The target was TnpR, the resolvase of transposon Tn2501 from Pseudomonadota, possibly just one domain of it.

Target sequence: MSRAFLYARVSTVEQTAENQIAEAKAAGFAIRPNRIITETISGSVAARQRPEFRRLLDRLEDGDVLVVTKLDRLGRSALDVRATVDALASLGVRLHCLALGGVDLTSWTPALTL

Starting antibody Fv: VH: EVQLVESGGGLVQPGGSLRLSCAASGFTFSTYAMNWVRQAPGKGLEWVGEILSYDYGGTTHYAESVKGRFTISRDDSKNSLYLQMNSLKTEDTAVYYCARVALEFYPGDRPYNYLDPWGQGTTVTVSS VL: DIVMTQTPLSLSVTPGQPASISCKSSQSLEFSDDRNELNWVLQKPGQSPQRLIYEASNRASGVPDRFSGSGSGTDFTLKISRVEAEDVGVYYCMQSLLFPTFGQGTKLEIK

The site centred on a target helix running from Ala78 to Asp86, flanked by loops carrying Lys70, Arg76, Leu100 and Trp108. Numbering is sequential along each chain, and binder residues are marked heavy or light. Nothing was measured: all structures and effects on binding were computed. Each trial altered the template, the best design so far.

## Trial 1: CDR-H2

The swaps were heavy L52W and Y56Q. Both old residues lay against target Leu79, and the tyrosine also met Arg48, Asp80 and Ala83. Predicted affinity decreased sharply. No reliable pose emerged, so crowding by tryptophan and lost aromatic packing were only possible explanations.

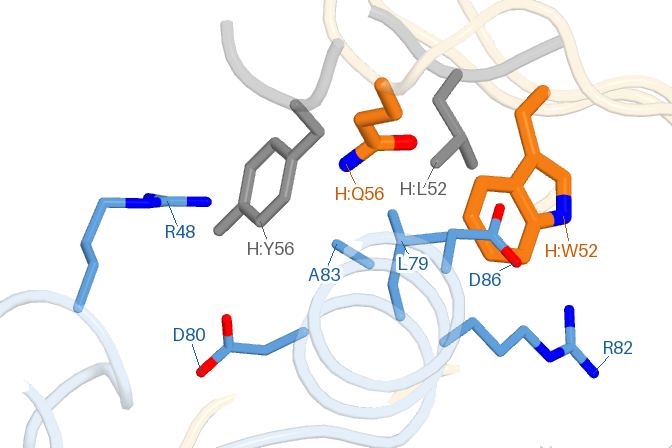
Heavy L52W and Y56Q near target Arg48, Leu79 and Ala83, with old side chains gray, new ones orange and target residues blue. The close-ups each come from a single predicted structure, whose polar contacts are dashed; a bond that most other predictions lack is treated as absent in the text.

## Trial 2: CDR-H3, L1 and L3

Heavy R110Y came with light D33E and L98F. The arginine had touched target Gly43, Ser44 and Arg76, the aspartate had paired with Lys70, and the leucine had met Leu100 and Trp108. Predicted binding was essentially unchanged, and the template stayed. Tyrosine kept only target Ser44, glutamate paired with Arg73 but approached the like-charged Asp72, and phenylalanine covered Arg82, Val85 and Trp108. Gains and losses may have cancelled.

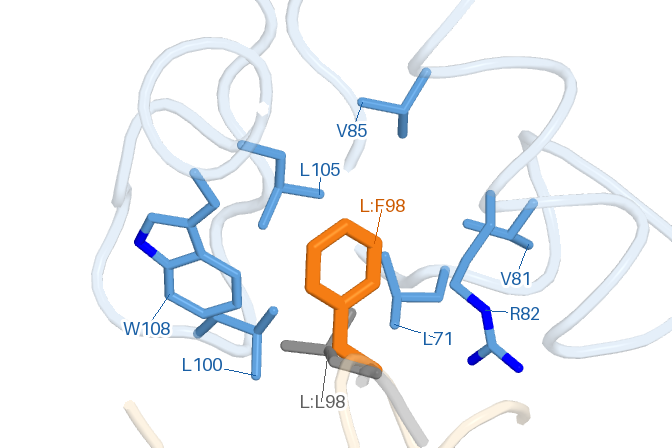
Light L98F beside target Arg82, Val85, Leu100 and Trp108.

## Trial 3: CDR-L1 and L3

Light F31R, S96T and L98P were combined. The phenylalanine had nestled among target Leu71, Asp72, Arg76, Ser77 and Val81. The serine had grazed target Ala78 and Arg82, and the leucine had made a backbone hydrogen bond to Arg82. The variant came out far behind in the prediction and could not be placed confidently. A charge in the ring's partly hydrophobic seat, or a loop constrained by proline, could have been responsible.

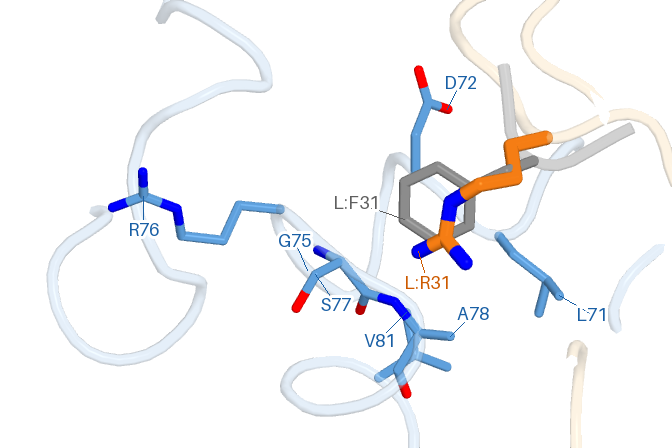
Light F31R, laid onto the earlier design's pose, near target Leu71, Asp72 and Val81.

## Trial 4: CDR-H3, L1 and L3

Light F31R returned with light S96G and heavy G108E. Of the old residues, only the phenylalanine had substantial target contacts. The predicted effect was strongly negative, again without a dependable pose. Suspicion fell on the shared F31R swap, although neither trial isolated it.

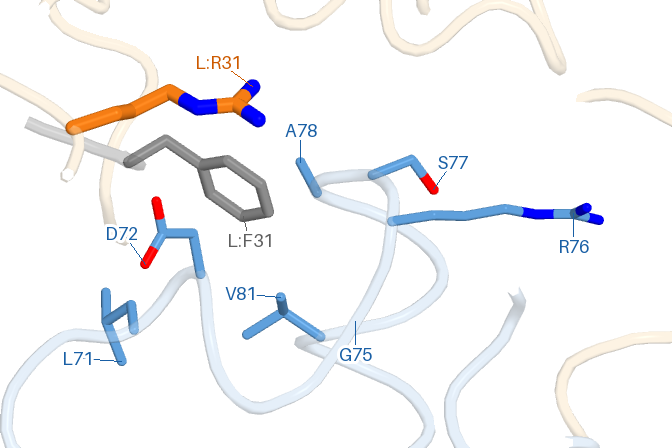
Light F31R among target Leu71, Asp72, Arg76 and Val81.

## Trial 5: CDR-H2 and L3

Heavy Y56H and light S96V replaced the tyrosine spanning target Arg48 and the helix, and the serine skimming Ala78 and Arg82. The prediction was about level, so neither was kept. Histidine retained only target Ala83, valine stayed peripheral, and heavy Val101 picked up Leu79, perhaps compensating for the smaller ring.

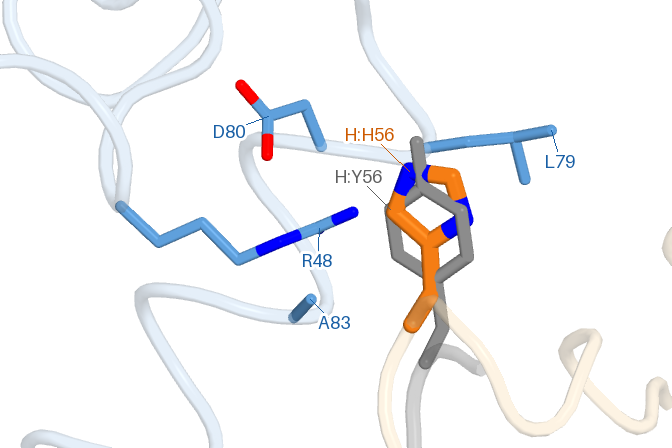
Heavy Y56H with target Arg48, Leu79, Asp80 and Ala83.

## Trial 6: CDR-H2

Heavy L52F alone changed the leucine resting on target Leu79. The variant was predicted to bind more weakly, and its pose was uncertain. Together with trial 1, this suggested too little room for an aromatic ring.

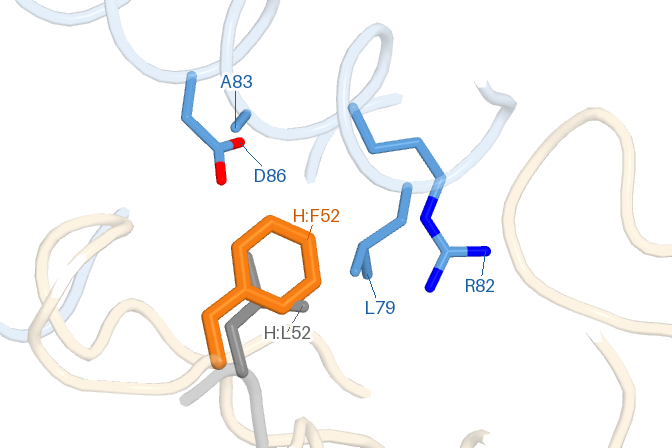
Heavy L52F near target Leu79, Arg82, Ala83 and Asp86.

## Trial 7: CDR-H3

Heavy N113D altered an asparagine that only brushed target Ala78, Leu79 and Arg82. Predicted affinity increased, and this became the template. The aspartate hydrogen-bonded to the backbone of target Leu79. A helix's first turn exposes backbone NH groups and carries partial positive charge, which probably suited a carboxylate.

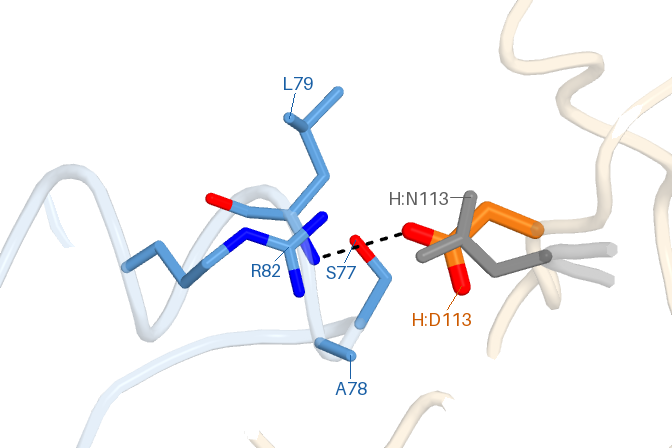
Heavy N113D beside target Ser77, Ala78, Leu79 and Arg82.

## Trial 8: CDR-H3 and L3

Heavy R110Y was paired with light S96N. In this template the arginine formed a salt bridge with target Asp72 but sat near the positive Arg9, while the serine hardly reached the helix. The predicted effect was neutral, and the template held. Tyrosine hydrogen-bonded to target Arg9 and Asp72, possibly an even trade for the salt bridge. The asparagine remained marginal.

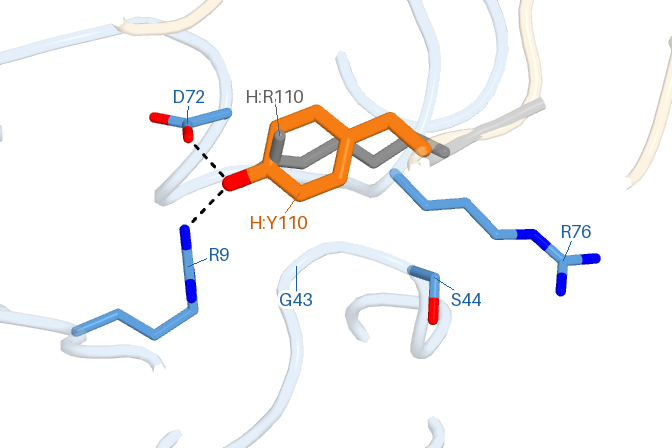
Heavy R110Y with target Arg9, Gly43, Asp72 and Arg76.

## Trial 9: CDR-H3 and L3

Light S96N was tried again, now with heavy L103E, where leucine had just grazed target Ser77. The pair came out ahead in the prediction and was carried forward. Light Asn96 made a backbone hydrogen bond to target Arg82, while the glutamate still scarcely met Ser77. That bond may have helped, but neither swap was tested alone.

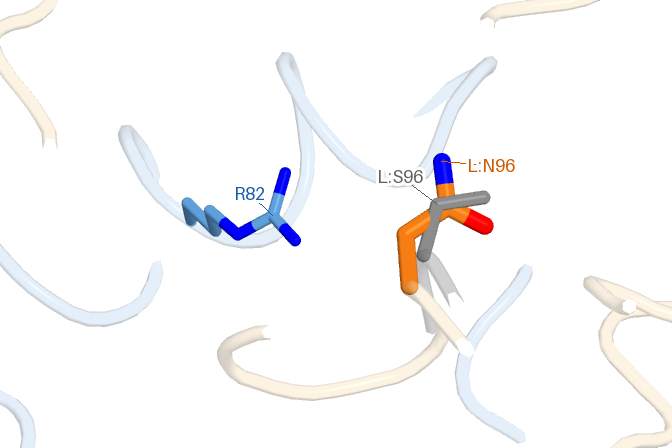
Light S96N beside target Arg82.

## Trial 10: CDR-L1

Light E30L and F31V replaced a glutamate paired with target Lys70 and the ring seated by Leu71 and Val81. The variant was predicted to bind much more weakly. Leucine found no lasting contact, and valine held target Leu71 and Asp72 but lost Arg76, Ser77 and Val81. Light Asn96 also lost its bond, although new contacts appeared elsewhere. An underfilled seat, the missing salt bridge or both could explain the drop.

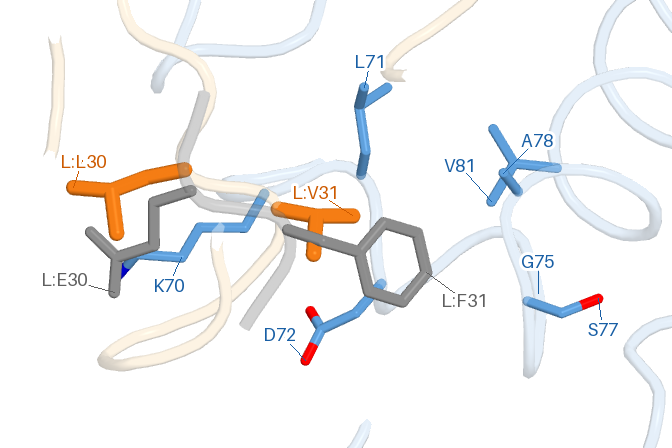
Light F31V and E30L near target Lys70, Leu71, Asp72 and Val81.

## Trial 11: CDR-H3 and L3

Heavy R110G and P111Y came with light F99G. The arginine had lain close to target Arg9 and Asp72, the proline against Arg76, and the phenylalanine loosely by Arg82 and Trp108. The predicted effect was positive, and all three entered the template.

The glycines touched little or nothing, but heavy Tyr111 covered target Ser44 and Arg76. Heavy Glu103 gained a salt bridge to target Arg76 and heavy Asp113 regained its bond to Leu79, while light Leu98 lost its bond to Arg82. Removing a positive charge near the target's arginines may have let the loop settle, though the swaps were not separated.

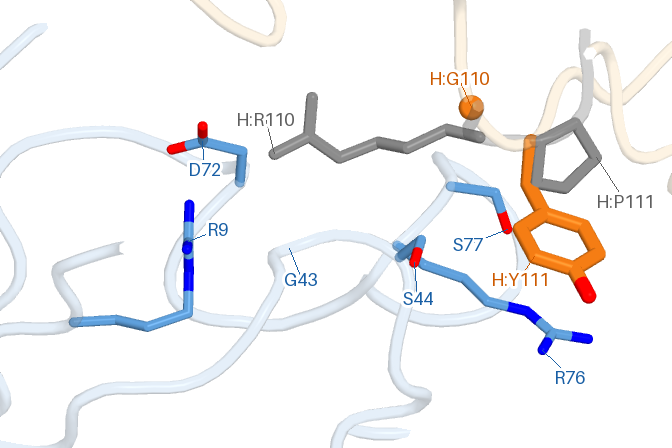
Heavy R110G and P111Y near target Arg9, Ser44, Asp72 and Arg76.

## Trial 12: CDR-L3

Light L98M changed a leucine leaning on target Trp108. Predicted affinity hardly moved, and the swap was not kept. Methionine touched the same residue, apparently an equivalent hydrophobic contact.

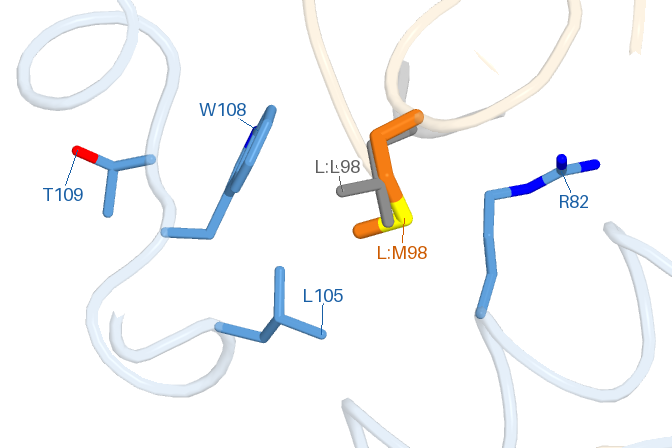
Light L98M near target Arg82, Leu105 and Trp108.

## Trial 13: CDR-L1 and L3

Light E30V, E37L and L98M replaced residues contacting target Lys70, Ala78 and Trp108, respectively. The variant was predicted to bind more tightly and became the template.

Valine gave up the salt bridge and skimmed target Leu71 and Leu100, leucine kept Ala78, and methionine now reached Arg82 and Val85 as well as Trp108. Light Phe31 gained a backbone bond with target Leu71 and light Leu97 met Trp108, while light Asn96 lost its bond. A nonpolar partner plausibly suited target Ala78 better than a charge. Since L98M alone had been neutral, the gain probably required at least one glutamate swap.

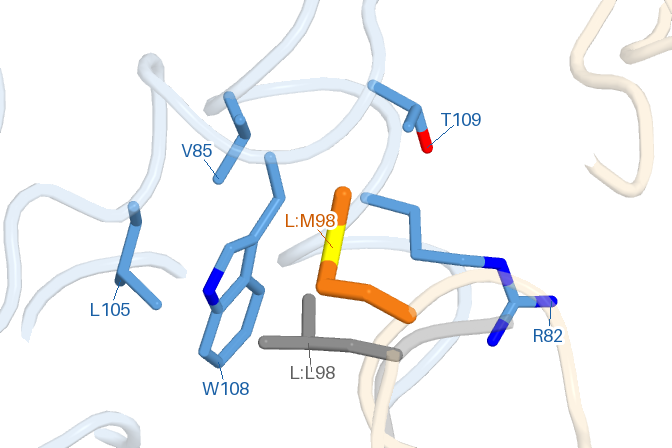
Light L98M with target Arg82, Val85 and Trp108.

## Trial 14: CDR-H2 and H3

Heavy Y54K, P107D and L115F changed residues with no persistent target contact. The variant came out about even in the prediction and was set aside. The new residues did not engage the target either, which probably explained the result despite some contact shifts elsewhere.

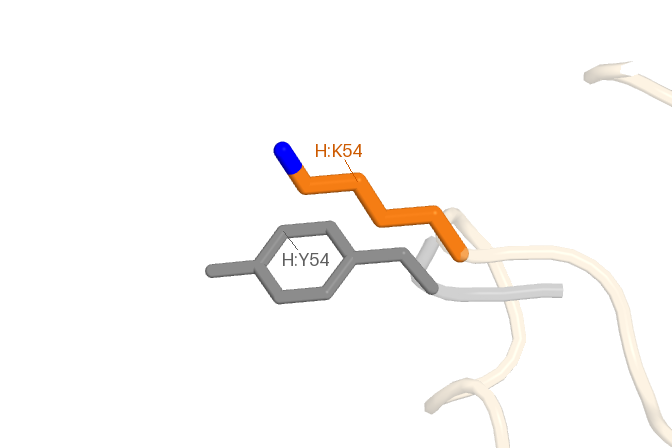
Heavy Y54K, with no target residue close enough to draw.

## Trial 15: CDR-H3 and L1

Heavy Y111Q accompanied light F31W and S32Q. The tyrosine had covered target Ser44 and Arg76, the phenylalanine had filled its seat by Leu71, and the serine had touched Asp72. Predicted affinity decreased steeply. With no trustworthy pose, crowding in the light loop and loss of the tyrosine's packing remained guesses.

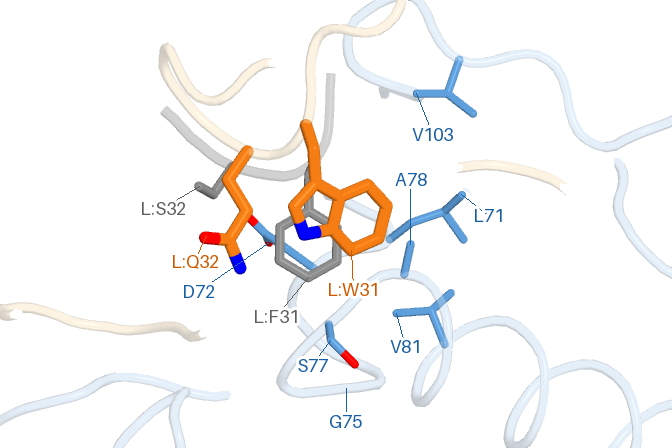
Light F31W and S32Q near target Leu71, Asp72 and Val81.

## The best design

The trial 13 template was best overall and was predicted to bind far more tightly than the start, with a confidently modelled interface. It carried heavy L103E, R110G, P111Y and N113D, and light E30V, E37L, S96N, L98M and F99G.

Final sequence: VH: EVQLVESGGGLVQPGGSLRLSCAASGFTFSTYAMNWVRQAPGKGLEWVGEILSYDYGGTTHYAESVKGRFTISRDDSKNSLYLQMNSLKTEDTAVYYCARVAEEFYPGDGYYDYLDPWGQGTTVTVSS VL: DIVMTQTPLSLSVTPGQPASISCKSSQSLVFSDDRNLLNWVLQKPGQSPQRLIYEASNRASGVPDRFSGSGSGTDFTLKISRVEAEDVGVYYCMQNLMGPTFGQGTKLEIK

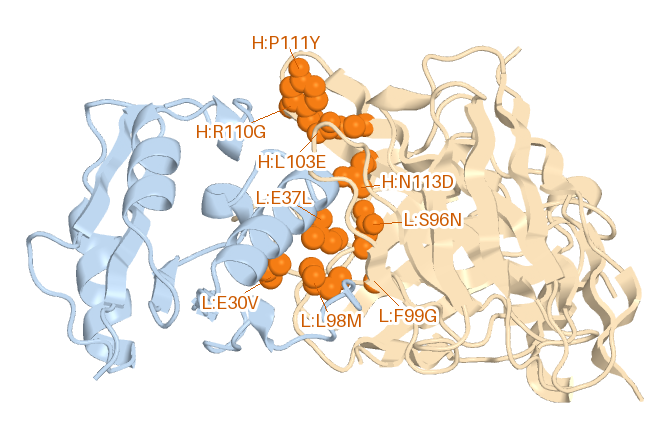
The final complex, with the target pale blue, the binder pale orange and side chains changed from the start as orange spheres.

## What the predictions favored

The clearest preference was aspartate at heavy 113, which in the final model capped the target helix at Ala78 and Leu79. Along that helix, the binder retained heavy Leu52 and Tyr56 for packing, heavy Glu50 opposite target Arg82, and heavy Thr59 and His61 bonding to target Asp86.

Around target Arg76, the predictions favored an acid at heavy 103 and an aromatic at heavy 111 beside glycine at heavy 110. Hydrophobic residues at light 37, 97 and 98 suited target Ala78 and the Trp108 patch. These preferences rested on combined swaps and modelled contacts. The salt bridge from light 30 was dispensable with light Asp33 still paired to target Lys70.

Phenylalanine appeared worth preserving at light 31, since every variant with a charged, smaller or larger residue there fell far behind in the prediction, though always alongside other swaps. The changes to avoid were replacing that ring and putting aromatic bulk at heavy 52.